The target was a glutathione peroxidase from fabids.

Target sequence: MTTKDPKSVYDFVVKDAKGDDVDLSFYKGKVLLIVNVASQCGLTNSNYTELNQLYDKYKDQGLEILAFPCNQFGKQEPESNDKIVDFVCSRFKSEFPIFDKIEVNGDNSAPLYKFLKLGKWGIFGDDIQWNFSKFVVDKNGQVVGRYYPTTSPLSLERDIHQLLGIS

Starting minibinder sequence: SYRMTIDEIVEEAEEIKARMEEEGLSSEDLRELMERARELMERTEEASEDESLVDEKKMFLRMLYQYLESALEQLERRLRQQ

Co-folded model of the target and the binder:
């Protein structure tokens, strides 16, 4: 028997960087790009740069980027939430939300990530492979894409544009 | 004169995985999949030679190579069992 049967990302509450609850139903009707991030990874500069480019282009057309710091891959996100937010804002001028640091694999993985991983499996199974893995969620809260760390954010633009329904 | 991109390698690896999960594969099917896996291992190794790749991308290509090695071993075992 399943004690919980979530149907979409909107069934989840997460913590923002200050530790306050954010009900993801707040994002209903948006296309979501959900990314586990790290400040000290070889992929950090390129991913934040391109995530900013996507966000600048599409935020007013219904794209939201939800970034979740995670220290599980090479211990490349060790700092507190406050320092992570300060770094991202000062270094990259990012405007999309940075959430509370979480785990994405293992018994203590965030419930949101357990749901995302069940929605799409990769070659290596359901576990997250490294920093900057990406999930795309449609306007109905359904996981419609999963992308490895090596997939550049800008390479997702065509899919995001189509999901947003703009011509 | 163009190396396969990581995305292209991933796409082919996913097709190989999907085919391996099919029921009723013949000996000919298994040999075909083994040939595809060997070819993709060669393309993966070739892609890893790009000096402009950051370490994380090279690590990912090594993970793909190891997956393909494991897939090849699995296919060989299945072929011997037929």
């Amino acid at each position: 028997m399943t004690t919980k049967d979530p149907k979409s990302v909107y069934d989840f509450v997460v913590k923002d960087a200050k530790g306050d609850d954010v009900d993801l139903s707040f994002y209903k009707g948006k296309v979501l790009l959900i990314v586990n991030v790290a400040s000290q990874c070889g992929l950090t500069n390129s991913n934040y740069t391109e995530l900013n480019q996507l966000y600048d282009k599409y935020k007013d057309q219904g794209l939201e980027i939800l970034a979740f710091p995670c220290n599980q891959f090479g211990k490349q996100e060790p700092e507190s939430n406050d320092k992570i937010v300060d770094f991202v804002c000062s270094r990259f001028k990012s405007e999309f939300p940075i959430f509370d640091k979480i785990e994405v694999n293992g018994d203590n993985s965030a419930p949101l990530y357990k749901f995302l991983k069940l929605g799409k499996w990769g070659i290596f199974g359901d576990d997250i492979q490294w920093n900057f893995s990406k999930f795309v969620v449609d306007k109905n809260g359904q996981v419609v894409g999963r992308y490895y760390p090596t997939t550049s954010p800008l390479s997702l633009e065509r899919d995001i544009h189509q999901l947003l329904g703009i011509s | 004169s163009y190396r396969m991109t990581i995305d292209e390698i991933v796409e082919e690896a996913e097709e190989i995985k999907a085919r391996m999960e099919e029921e009723g594969l013949s000996s000919e099917d298994l040999r075909e999949l083994m040939e595809r896996a060997r070819e993709l291992m060669e393309r993966t190794e070739e892609a890893s030679e790009d000096e402009s790749l950051v370490d994380e991308k090279k690590m990912f290509l090594r993970m793909l190579y190891q997956y393909l090695e494991s897939a090849l071993e699995q296919l060989e075992r299945r072929l011997r069992q037929q």

All structures and effects described here were computed, and none was measured experimentally.

Variant 1 made two edits in binder helix 3, E to D at position 56 and F to L at position 60. E56 had touched target C41, G42, L43 and W130 and hydrogen-bonded to the G42 backbone, while F60 had rested against target F124, Y148 and T150. The predicted outcome was a strongly destabilized complex, and the starting design remained the running best. No reliable binding pose emerged, and the effects of the two edits could not be separated.

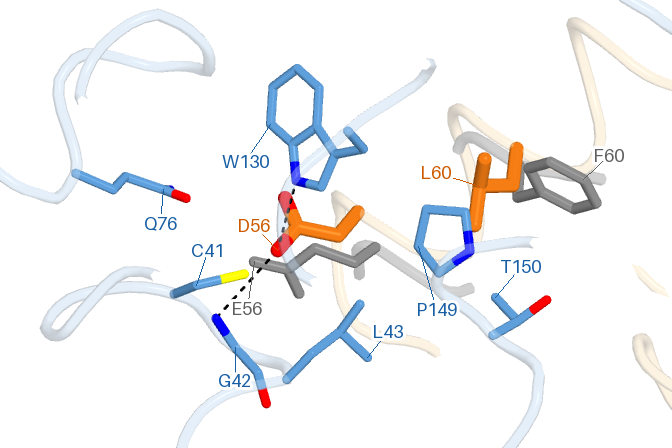
E to D at position 56 and F to L at position 60 (old side chains gray, new orange), with target residues including G42, W130 and T150 (blue). Only one of the repeated predictions is pictured each time, with dashes for its possible hydrogen bonds; only those that persist from model to model count as bonds in the text.

Variant 2 changed V to Y at position 10 in helix 1, where valine had contacted target Y148. Modeling suggested that the binder lost affinity, and the edit was dropped. The binder could not be placed with confidence; the tyrosine ring may have been too large for this site.

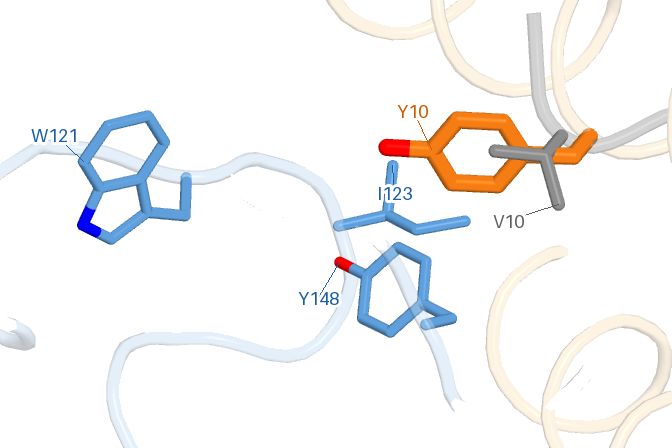
V to Y at position 10, with target W121, I123 and Y148.

Variant 3 changed F to R at position 60, replacing the ring that lay against target F124, Y148 and T150. It was predicted to bind far more loosely than the running best and was discarded. No dependable pose was found, plausibly because a charged, flexible side chain suited this largely aromatic patch poorly.

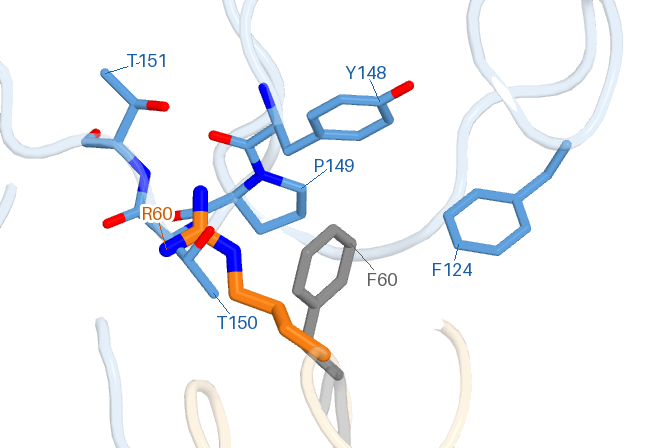
F to R at position 60, overlaid on the earlier design's pose, with target F124, Y148, P149, T150 and T151.

Variant 4 changed K to I at position 57 and Q to V at position 74, both in helix 3. K57 had touched target L43, whereas Q74 had made no lasting contact. The computed outcome was a more stable complex, and both edits were carried forward. I57 reached target T150 as well as L43, binder V54 also met L43, and V74 had no steady partner. A branched hydrophobic residue probably suited the target leucine better than lysine, although that edit was not isolated.

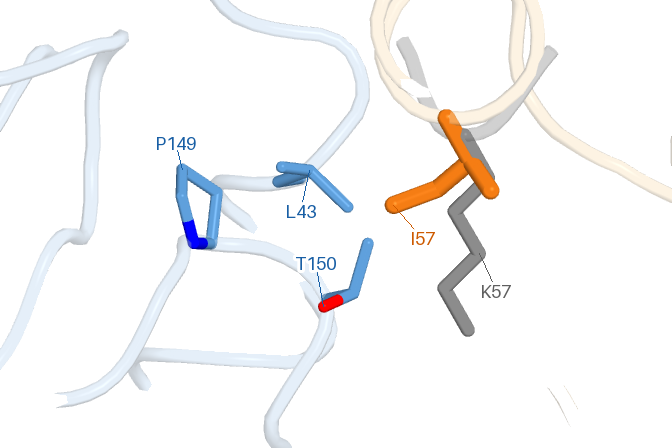
K to I at position 57, with target L43, P149 and T150.

Variant 5 changed E to D at position 14 and E to R at position 21 in helix 1. E14 had leaned on target I123, and E21 had lacked a steady contact. The modeled affinity fell, and the variant was set aside. D14 still touched I123, R21 reached target W121, and binder K17 hydrogen-bonded to the backbone of target G122 and I123. These added contacts did not explain the loss.

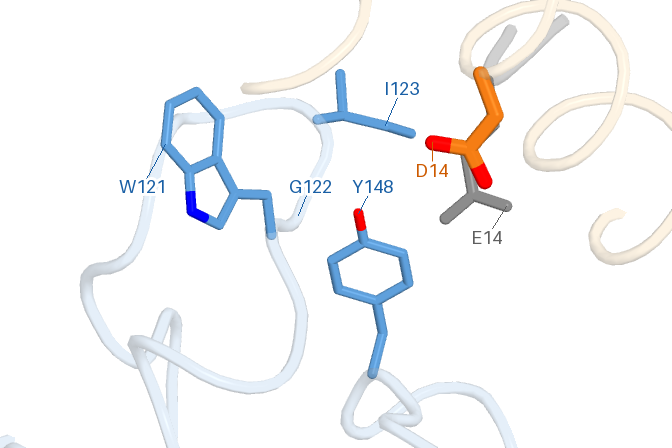
E to D at position 14, with target W121, G122, I123 and Y148.

Variant 6 combined E to D at position 14, K to I at position 17 and, in helix 3, L to M at position 64. All three original residues had touched target I123, with K17 also meeting G122 and L64 meeting F124. Binding was expected to be much looser than for the running best, which was retained. No trustworthy pose resulted; altering several neighbors of one target loop may have disrupted the fit around it.

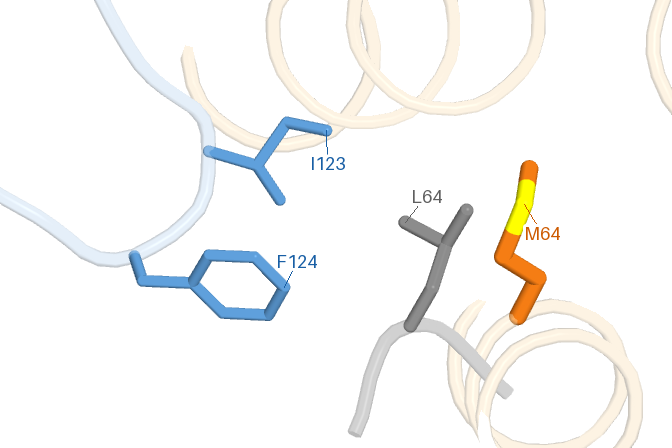
L to M at position 64, overlaid on the earlier design's pose, with target I123 and F124.

Variant 7 changed V to T at position 54, F to L at position 60 and L to I at position 64. V54, in a binder loop, had touched target L43; F60 had met target F124, Y148 and T150; and L64 had met target I123 and F124. The predicted result was severe destabilization, and no edit was kept. The pose was uncertain, but as in variants 1 and 3, losing the F60 ring was a likely contributor.

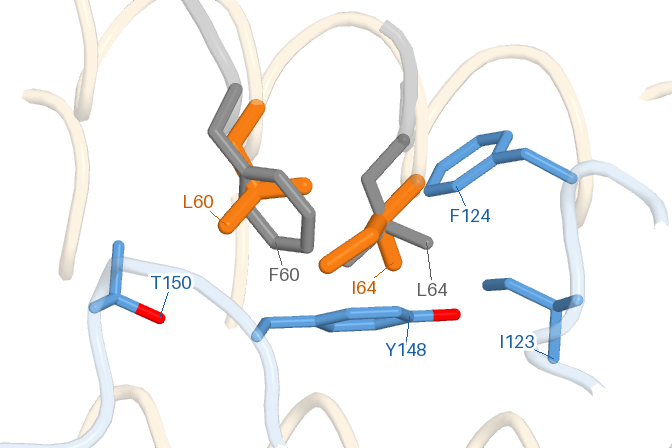
F to L at position 60 and L to I at position 64, with target I123, F124, Y148 and T150.

Variant 8 combined E to D at position 14 with two helix 3 edits, Y to S at position 67 and S to K at position 70. E14 and Y67 had both contacted target I123, while S70 had no consistent partner. Modeling indicated a gain in affinity, and this became the running best. D14 touched target G122 and Y148 and hydrogen-bonded to Y148 and the I123 backbone. S67 met target F124, binder F60 added target Q129, and K70 made no steady contact. Removing the bulky tyrosine may have let the target loop settle against D14, which would explain why aspartate had brought no evident benefit in earlier combinations.

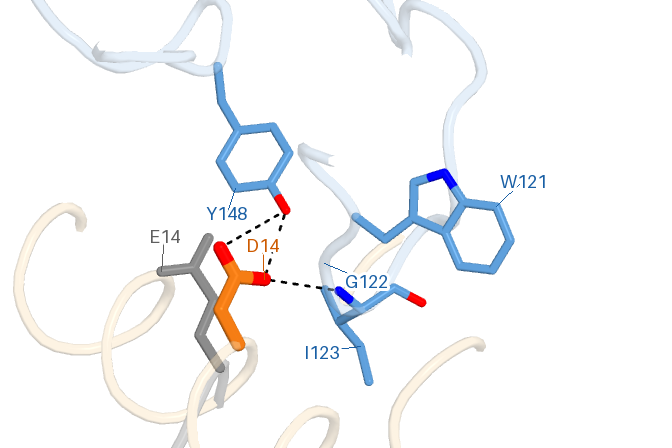
E to D at position 14, with target W121, G122, I123 and Y148.

Variant 9 changed only L to I at position 64, where leucine had spanned target I123 and F124. It was predicted to be looser than the running best and was not adopted. I64 kept F124 but lost I123, which binder S67 now touched. Branching nearer the backbone probably fitted this site less well.

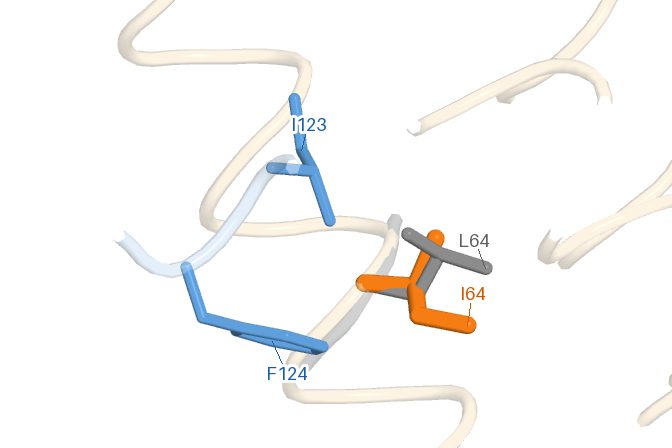
L to I at position 64, with target I123 and F124.

Variant 10 changed A to F at position 13 in helix 1 and M to F at position 63 in helix 3. A13 had touched target I123, and M63 target F124. The calculated outcome was a far less stable complex, so both edits were dropped. No convincing pose was obtained; either ring may have crowded the target loop.

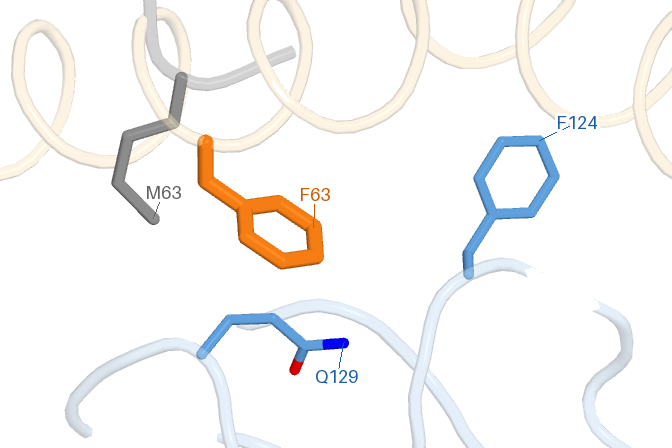
M to F at position 63, with target F124 and Q129.

Variant 11 changed E to D at position 56 alone. E56 had contacted target C41, G42 and L43, with a hydrogen bond to the G42 backbone. The binder gained affinity in the model, and the edit was carried forward. D56 kept that bond, lay against target C41 and W130, and added hydrogen bonds to Q76 and W130. The shorter side chain apparently positioned its carboxylate better, which pointed to the position 60 edit as the liability in variant 1.

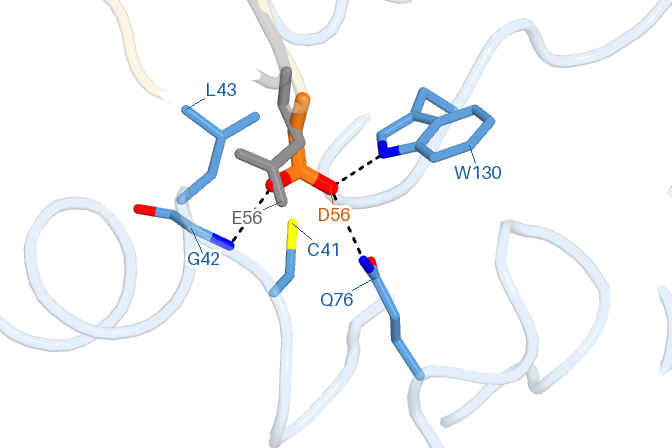
E to D at position 56, with target C41, G42, L43, Q76 and W130.

Variant 12 changed D to E at position 56, L to I at position 64 and S to N at position 67. D56 had hydrogen-bonded to target G42, Q76 and W130, L64 had touched target I123 and F124, and S67 had touched I123. Predicted binding was much looser, and the running best stood. E56 lost the bonds to Q76 and W130, and I64 lost I123, although N67 touched both I123 and F124. The penalties implied by variants 9 and 11 probably combined, leaving the role of N67 unclear.

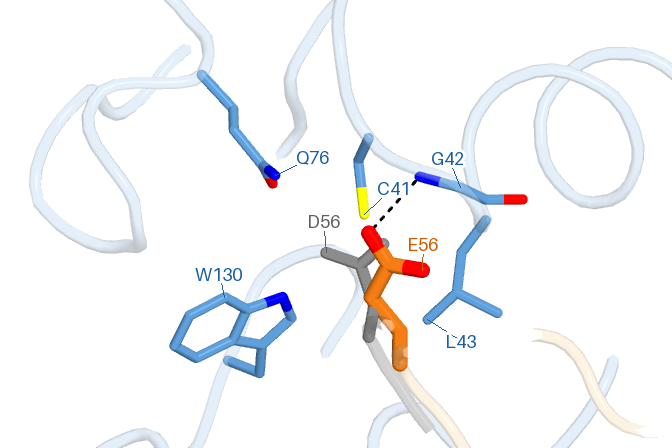
D to E at position 56, with target C41, G42, L43, Q76 and W130.

Variant 13 changed L to K at position 64, beside target I123 and F124. The edit was computed to destabilize the complex greatly and was discarded. K64 left both residues and instead contacted and hydrogen-bonded to target Y148, which presumably could not compensate for the lost hydrophobic packing.

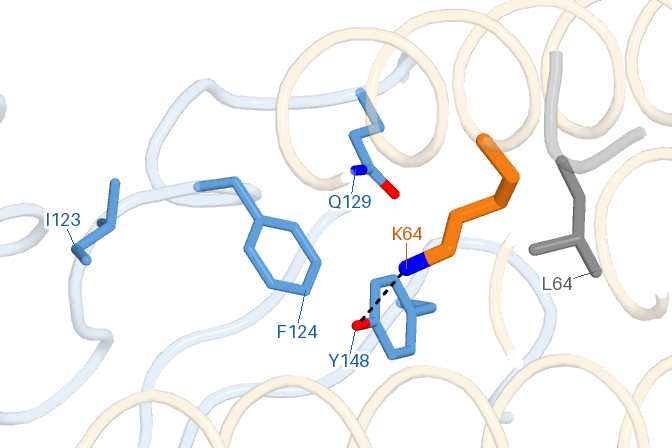
L to K at position 64, with target I123, F124, Q129 and Y148.

Variant 14 changed M to N at position 63, where methionine had by then been resting against target Q129. Modeling suggested higher affinity, and the variant became the running best. N63 kept that contact and added a hydrogen bond to the Q129 backbone, while binder F60 reached target W130 and binder A71 reached target F124. A short amide probably helped by pairing with a backbone group, as methionine had not.

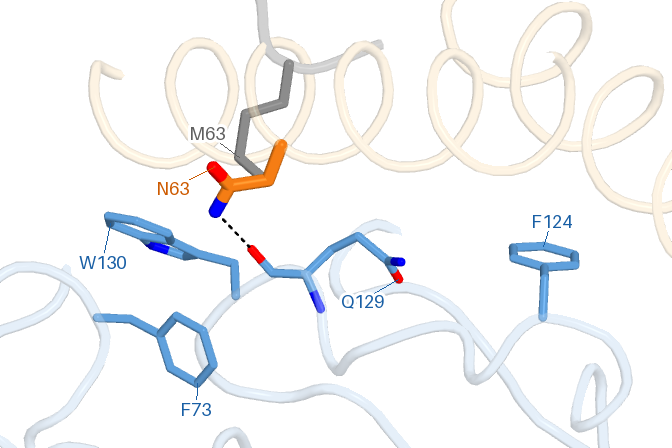
M to N at position 63, with target F73, F124, Q129 and W130.

Variant 15 changed D to F at position 55, a helix 3 site without a steady target contact. Its predicted binding was essentially indistinguishable from that of the running best, and it was not kept. F55 met target W130 while binder F60 lost it, so one contact may simply have replaced another.

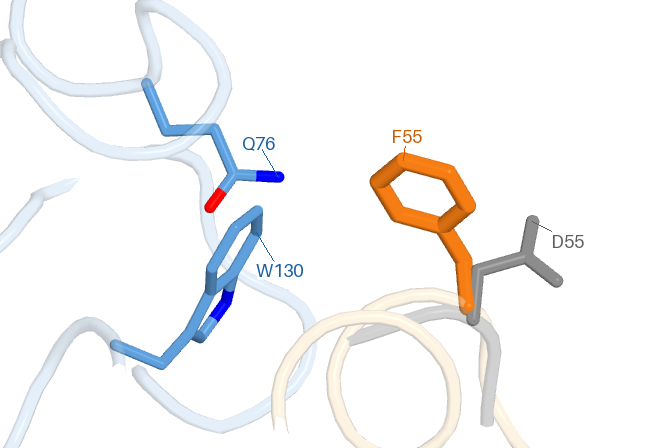
D to F at position 55, with target Q76 and W130.

Variant 16 changed V to T at position 10, next to target Y148. The edit left the computed stability about the same and was not adopted. T10 still touched Y148, and binder D14 regained a hydrogen bond to it. Threonine was probably tolerated because, unlike tyrosine, it is close to valine in size.

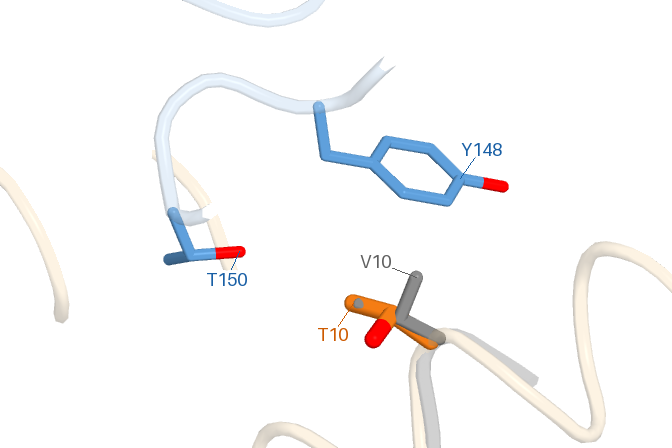
V to T at position 10, with target Y148 and T150.

Variant 17 changed E to R at position 42 in binder helix 2, where glutamate had made no persistent target contact. Modeling suggested that the binder retained its affinity, and the running best was unchanged. R42 also found no partner, so the charge reversal probably lay too far from the interface to matter.

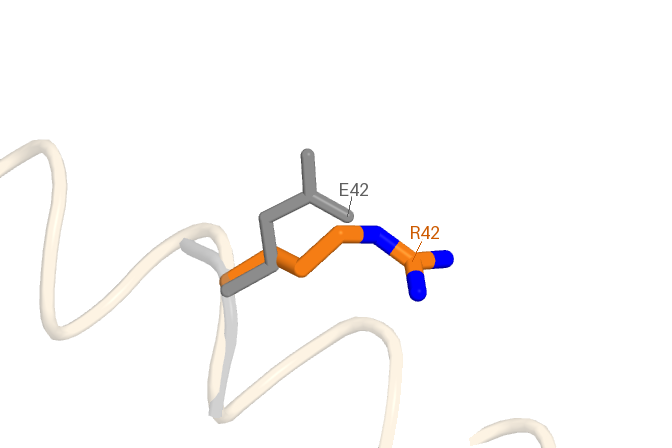
E to R at position 42, with no target residue near enough to be drawn.

The overall best was variant 14, which was predicted to bind far better than the starting design. It differed from the start by carrying D14, D56, I57, N63, S67, K70 and V74.

Final sequence: SYRMTIDEIVEEADEIKARMEEEGLSSEDLRELMERARELMERTEEASEDESLVDDIKMFLRNLYQSLEKALEVLERRLRQQ

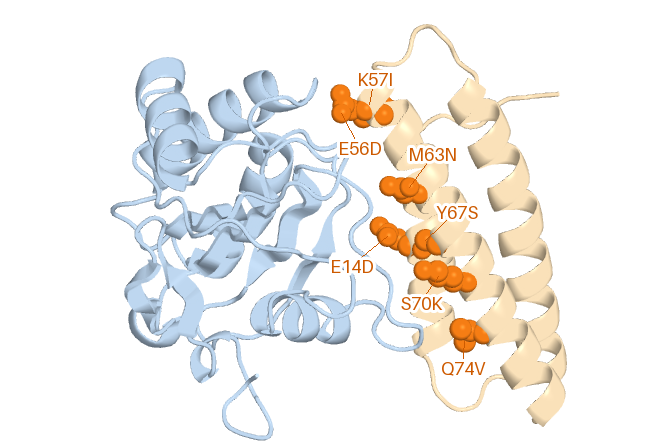
The final complex, with the target pale blue, the binder pale orange and side chains that differ from the start as orange spheres.

In the final model, several contacts had shifted around the target loop from W121 to D127. In helix 1, binder D14, K17 and E21 met target W121, E21 hydrogen-bonded to the loop backbone, and K17 formed a salt bridge with target D126. In helix 3, S67 hydrogen-bonded to D126, K70 paired with target D127, and L64 lay against target Y148, while binder M20, A71 and V74 covered target F124. Most of these contacts were not tested individually.

Overall, the predictions favored an interface carried by helix 3 and supported by helix 1. Its hydrophobic center was phenylalanine at position 60 against target W130 and Y148 to T150, flanked by leucine at 64 and probably isoleucine at 57 against target L43. Short polar side chains were favored where the target offered hydrogen bonds: aspartate at 56 for G42, Q76 and W130, and asparagine at 63 for the Q129 backbone. Position 10 accepted either valine or threonine. The predictions disfavored removing the ring at 60, placing isoleucine or lysine at 64, and introducing large aromatic residues at 10 or at 13 and 63 together.